Designing a nanobody against a bacterial DUF1330 protein

The target is a bacterial DUF1330 domain-containing protein, possibly just one domain of it: MSVLVLVQGNPKPDKAEILQQYQQVARAVIGKHGGQPVARGSGIGSLHGAHKWQVGIVIRFPDEASVRAWYADPDYQKVLPLRDQAYGEGELEITMFQE

The site spans helices, strands and nearby loops. The binder starts as this nanobody: QVQLVESGGGSVQAGGSLRLSCAASGNTSNTIFLGWFRQAPGKEREGVAALLINGGSTYYADSVKGRFTVSLDNAKNTVYLQMNSLKPEDTALYYCAALKLDYDDDTGYLTVKLYWGQGTQVTVSA

Predicted structure:
Amino acid sequence: MSVLVLVQGNPKPDKAEILQQYQQVARAVIGKHGGQPVARGSGIGSLHGAHKWQVGIVIRFPDEASVRAWYADPDYQKVLPLRDQAYGEGELEITMFQE
Amino acid sequence: QVQLVESGGGSVQAGGSLRLSCAASGNTSNTIFLGWFRQAPGKEREGVAALLINGGSTYYADSVKGRFTVSLDNAKNTVYLQMNSLKPEDTALYYCAALKLDYDDDTGYLTVKLYWGQGTQVTVSA
Repeated sequence: MSVLVLVQGNPKPDKAEILQQYQQVARAVIGKHGGQPVARGSGIGSLHGAHKWQVGIVIRFPDEASVRAWYADPDYQKVLPLRDQAYGEGELEITMFQE
Repeated sequence: QVQLVESGGGSVQAGGSLRLSCAASGNTSNTIFLGWFRQAPGKEREGVAALLINGGSTYYADSVKGRFTVSLDNAKNTVYLQMNSLKPEDTALYYCAALKLDYDDDTGYLTVKLYWGQGTQVTVSA
């Protein structure tokens, strides 16, 4: 059963080039594990809740095992410091949903 | 795709002011921020100021805080940088930048991508 991964983030504007470096690797590893982006959008406001997310991305994986394999991949783990520079604490959420 | 054209650069004496403009045209959908970066000779490019499209929050580098103001005219798709109390260390090539959610044309994958203008020179003499 496929799994949806929701990415919601507020990237730091002054770290945009670091964000691009992270995204290049992240995208490649996501693809390696069968992740396919299915939707994305820039934020336009909040109907309810405290967060005003600037980025929304939805990725479909074949199953939960594939999602966890992507996240544990050494190539992905190596770029987590870039991800942490590009996003402030509490400014990135990555969640899984059974489709 | 999005095209960014800067204007308003020039030479001023320290303490002076300049206003930079950046007209955005073409595909401006899914823009996360519009902003300004600069690169002085022999230094890395650095972020100066940005405006987040969702919510209108602004970012400023510490070195320009209180002196520079970023603003957006939605009707003209133009972002401005008002630079006051200019110092010689503000001398740099200033780039307008847009961060967008976009597709990689070769792979079809969603990506976060920076788009750059050609740059406009600001020179501040002592």

Residues are numbered sequentially along each chain, not by an antibody scheme, and all edits are in the binder. Every structure is computed, and each outcome is a prediction from a modeled interface rather than a measurement.

1. Could Y109W with L114Y weaken the interaction with the target? Unlikely; predicted binding is far stronger. In CDR3, W109 keeps the tyrosine's contact with target R27 and reaches the target's nonpolar I30, P37, I57 and I59, a patch suited to a broad ring. Y114 trades leucine's contacts with target E17 and Q20 for hydrogen bonds to the backbone of target P13, K15 and A16. The pose also shifts, and neither edit can be credited alone. This variant becomes the working design.

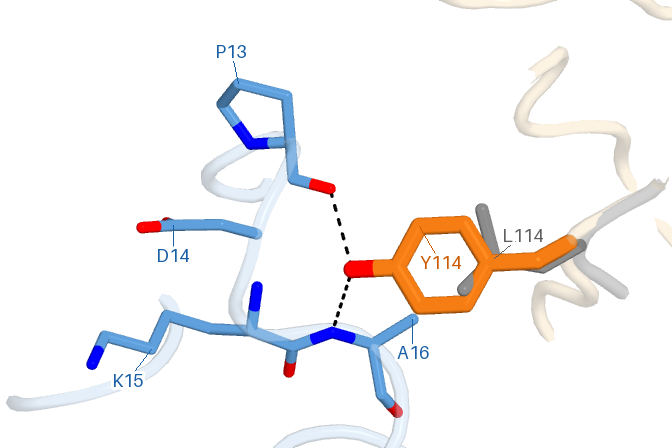
L114Y is shown near target P13 to A16, with the old binder overlaid on the new pose, the old side chain gray, the new orange and target residues blue. The close-ups each come from a single predicted structure, whose polar contacts are dashed; the discussion ignores those that don't recur across predictions.

2. What happens to binding when the binder carries I53L and N54L? It is predicted to improve, and both edits are kept. In CDR2, L54 gives up asparagine's hydrogen bonds and rests against target G43, I44, G45 and Q54, while position 53 loses a marginal contact with target Q54. These contacts do not clearly explain the gain.

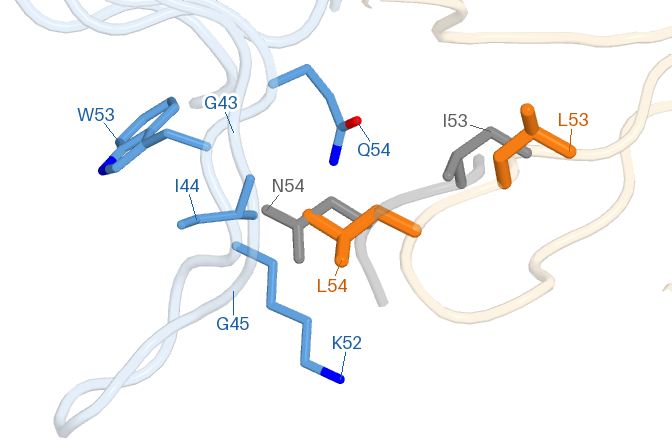
I53L and N54L appear beside target G43 to G45 and Q54.

3. Is the L54N, L101W variant worse at binding than the working design? Yes, it is predicted to be far worse, and no reliable pose emerges. Binder L101 lies against target S42 and V55, where tryptophan may be too bulky; asparagine has already fitted at binder position 54.

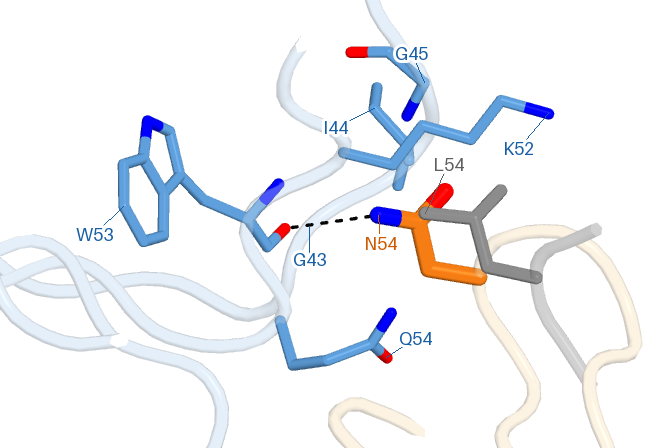
L54N is shown with target G43 to G45 and K52 to Q54.

4. Is binding preserved with L101R and T111P? No, predicted binding falls sharply, and the binder cannot be placed with confidence. Arginine puts a charge where leucine meets target V55, and proline lacks the hydroxyl of T111, which hydrogen-bonds to target Q23. Either could be responsible.

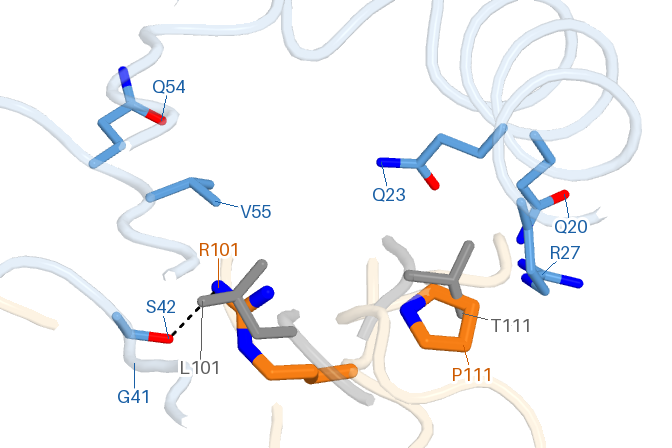
L101R and T111P appear with target Q23, S42 and V55.

5. Could D104Y with T111S weaken the interaction? Yes, a large loss is predicted. Binder D104 only grazes target R40, and tyrosine finds no lasting partner. S111 loses threonine's hydrogen bond to target Q23, and the salt bridge from binder D105 to target R40 also disappears, suggesting a less secure CDR3.

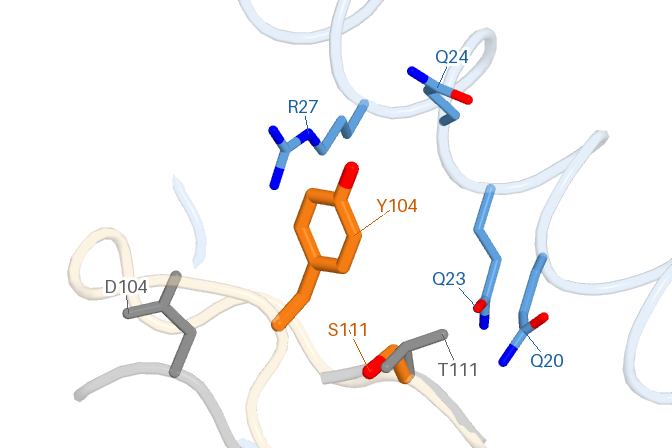
D104Y and T111S are shown near target Q20, Q23, Q24 and R27.

6. How does binding respond to F33S and S57R? Predicted binding improves, and both edits join the working design. Binder S57 has no steady partner, whereas the long, positive arginine forms a salt bridge with target E91. In CDR1, S33 still touches target P13 without the ring, and binder L99 and Y114 now meet that proline too. Either edit may contribute.

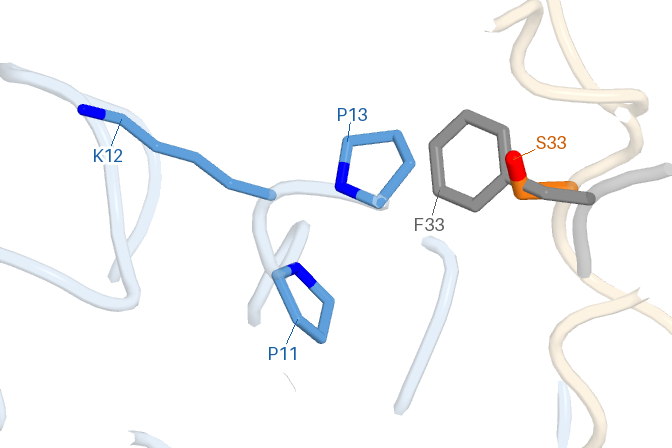
F33S appears beside target P11, K12 and P13.

7. Does the G108D, K113P variant bind worse than the working design? Yes, according to the prediction. D108 keeps glycine's backbone hydrogen bond to target R40 and adds a salt bridge there, but binder D105 loses its own, so the acids may compete. Binder Y103 also loses contact with target G41 and S42. Position 113 only brushes target Q20 either way.

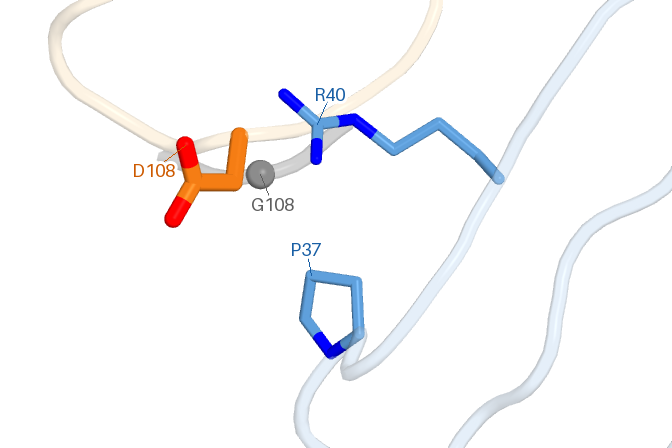
G108D is shown with target P37 and R40.

8. Does binding hold up with I32R and L99Q? No, it is predicted to drop steeply. R32 replaces isoleucine's packing against target P11 and Q54 with hydrogen bonds to target G43 and Q54, while Q99, like leucine, touches target P13. Binder N30 and L54 both lose contacts. The new bonds may not repay the cost of taking polar groups out of water.

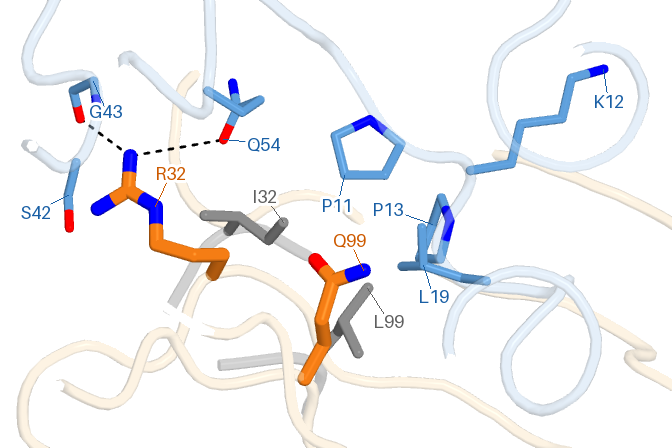
I32R and L99Q appear among target P11, P13, G43 and Q54.

9. Could G108P with L110Y weaken the interaction? Unlikely; it is expected to stay similar. P108 adds contact with target P37, and Y110 keeps leucine's packing against target R40 and V55 while reaching target I57. Contacts lost by binder Y103 and D105 may offset these gains. The working design is unchanged.

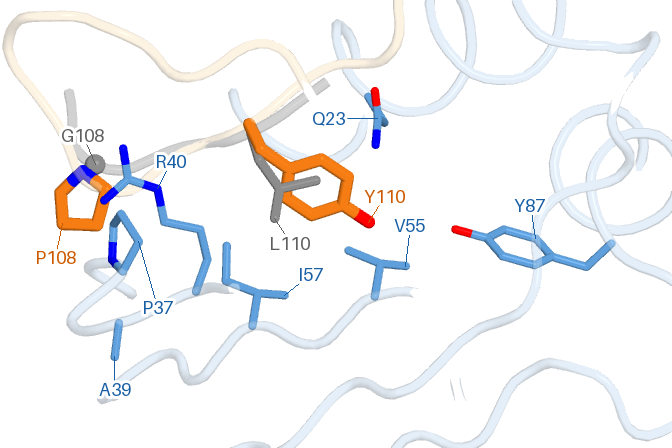
G108P and L110Y are shown near target P37, R40, V55 and I57.

10. What happens when the binder carries L54S and V112L? Modeled binding deteriorates. S54 keeps the backbone hydrogen bond to target Q54 but seems too small to cover target G43, I44, G45 and K52 as leucine does. L112 stays against target L19 and exchanges target A16 for P11; its share of the loss is unknown.

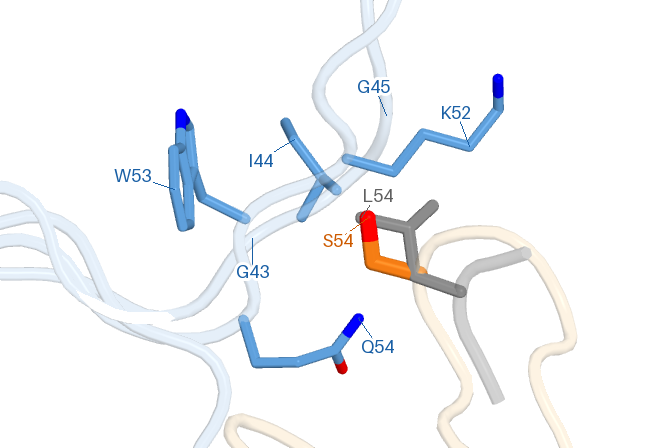
L54S appears beside target G43 to G45 and K52 to Q54.

11. Is the S33H, D105P variant a poorer binder than the working design? Yes, it is predicted to be. H33 stays against target P13 and adds hydrogen bonds to target P11 and Q54, but proline removes the salt bridge from position 105 to target R40. The lost charge, a constrained loop or crowding by histidine could outweigh the new bonds.

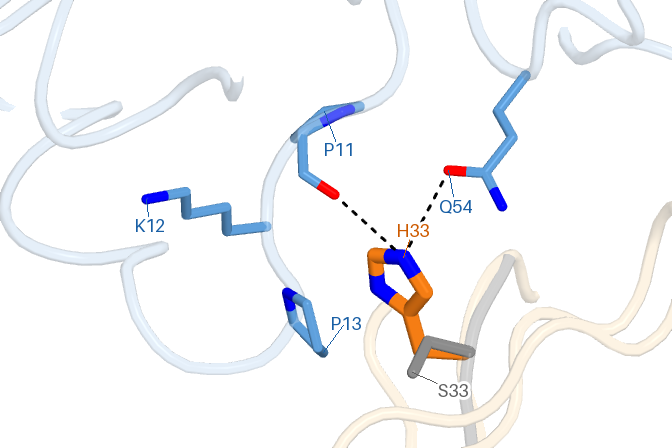
S33H is shown with target P11 to P13 and Q54.

12. Is binding preserved with L101S and L110K? No, a large reduction is predicted. Both leucines rest against target V55. Serine hardly reaches it, and lysine leaves it, hydrogen-bonding to target S42. Losing this nonpolar cover plausibly hurts, as may the contacts lost by binder Y103 and D105.

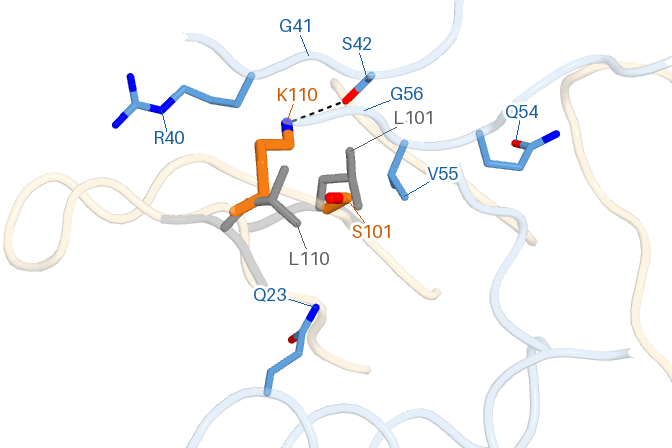
L101S and L110K appear near target R40 to S42 and V55.

13. Could G108A with L110E weaken the interaction? Yes, weaker binding is expected. A108 loses glycine's backbone hydrogen bond to target R40. E110 still touches that arginine but forms no salt bridge and leaves target V55, while binder D105 loses its bridge. An acid seems a poor substitute for leucine here, even beside a positive charge.

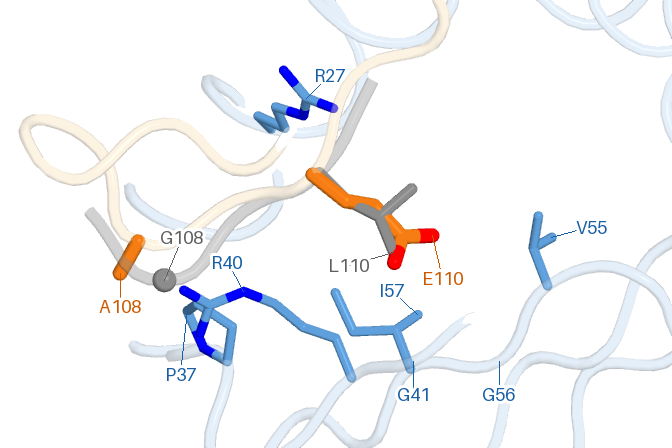
G108A and L110E are shown with target P37, R40 and V55.

14. What do S33P and A50S do to binding? It is predicted to deteriorate greatly. Binder S33 and A50 both lie against target P13. Proline could distort the binder's backbone, and serine adds polarity at a nonpolar contact, but without a dependable pose both explanations are tentative.

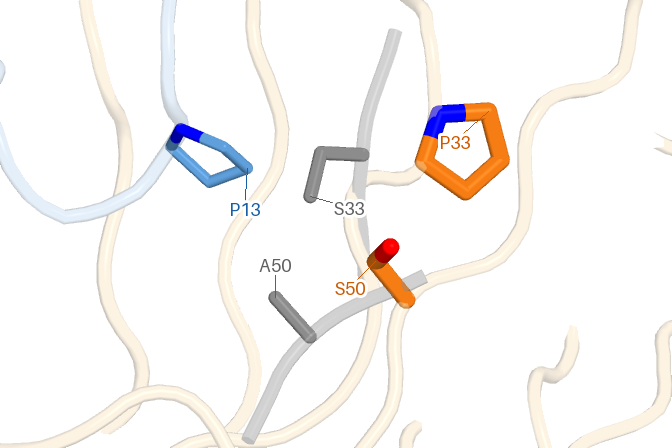
S33P and A50S appear beside target P13.

15. Is the L110G, Y114M variant worse than the working design? Yes, its computed binding is weaker. G110 has no side chain to cover target R40 and V55. M114 touches only target A16, losing tyrosine's hydrogen bonds to the target backbone from P13 to A16. Both losses plausibly matter.

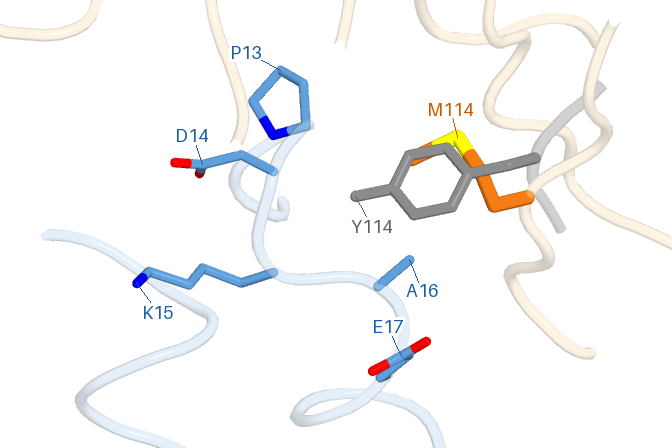
Y114M is shown along target P13 to E17.

16. Is binding preserved with L54N and Y59W? Preserved and improved, by prediction, so both edits are kept. N54 holds much of leucine's packing, and its amide again hydrogen-bonds to the backbone of target G45 and W53. The larger ring of W59 extends from target P13 to D14. Since the opposite edit at position 54 also featured in an improvement, asparagine is not clearly superior to leucine.

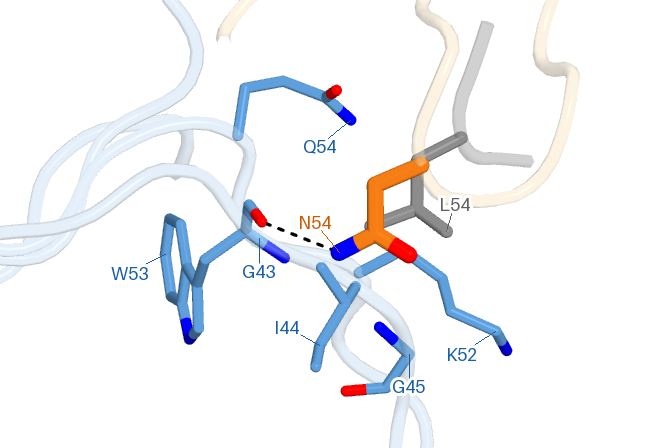
L54N appears with target G43 to G45 and K52 to Q54.

17. Could R57K with D104W weaken the interaction? Yes, it is predicted to. K57 retains the salt bridge to target E91. Where aspartate only grazes target R40, W104 lies along target Q20, Q23, Q24 and R27. However, binder Y103, D105 and L110 lose links to target S42, R40 and V55, respectively, suggesting that the new packing comes at the expense of the rest of CDR3.

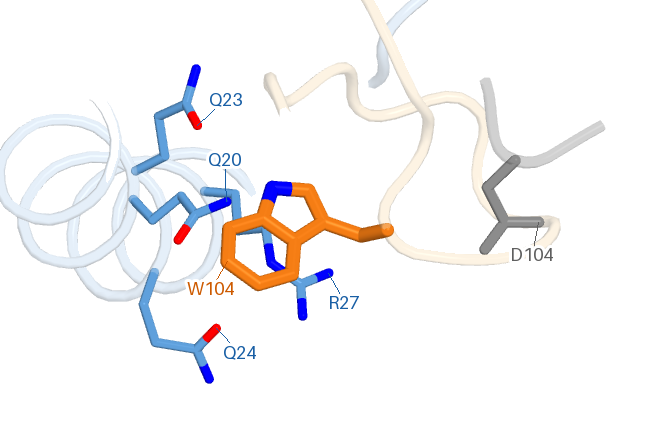
D104W is shown near target Q20, Q23, Q24 and R27, with the old binder overlaid on the new pose.

The best design is variant 16, predicted to bind far better than the start, with a confidently modeled interface. It carries F33S, I53L, S57R, Y59W, Y109W and L114Y: QVQLVESGGGSVQAGGSLRLSCAASGNTSNTISLGWFRQAPGKEREGVAALLLNGGRTWYADSVKGRFTVSLDNAKNTVYLQMNSLKPEDTALYYCAALKLDYDDDTGWLTVKYYWGQGTQVTVSA

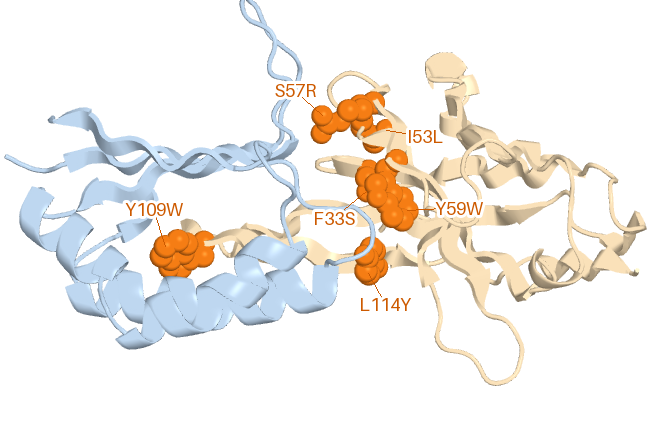
The final complex shows the target in pale blue and the binder in pale orange, with side chains that differ from the start as orange spheres.

What does this target want from a binder? The edits come in pairs, so preferences at single positions are inferences. In CDR3, the predictions favor tryptophan at 109 for the nonpolar patch around target I30 and I57, and tyrosine at 114 for the backbone of target P13 to A16. They favor hydrophobic cover for target V55, from leucine at 101 and leucine or tyrosine at 110. Binder T111 and D105 supply polar links to target Q23 and R40, although the latter can be lost without a net penalty.

Elsewhere in the binder, the predictions favor nonpolar I32, small S33 and A50, asparagine or leucine at 54, a positive residue at 57 facing target E91, and a broad ring at 59 over target P13 and D14. They disfavor variants with charged or very small residues at 101 or 110, bulky rings at 101 or 104, or proline at 33, 105, 111 or 113. Extra contacts are no guarantee of better predicted binding when established ones are lost.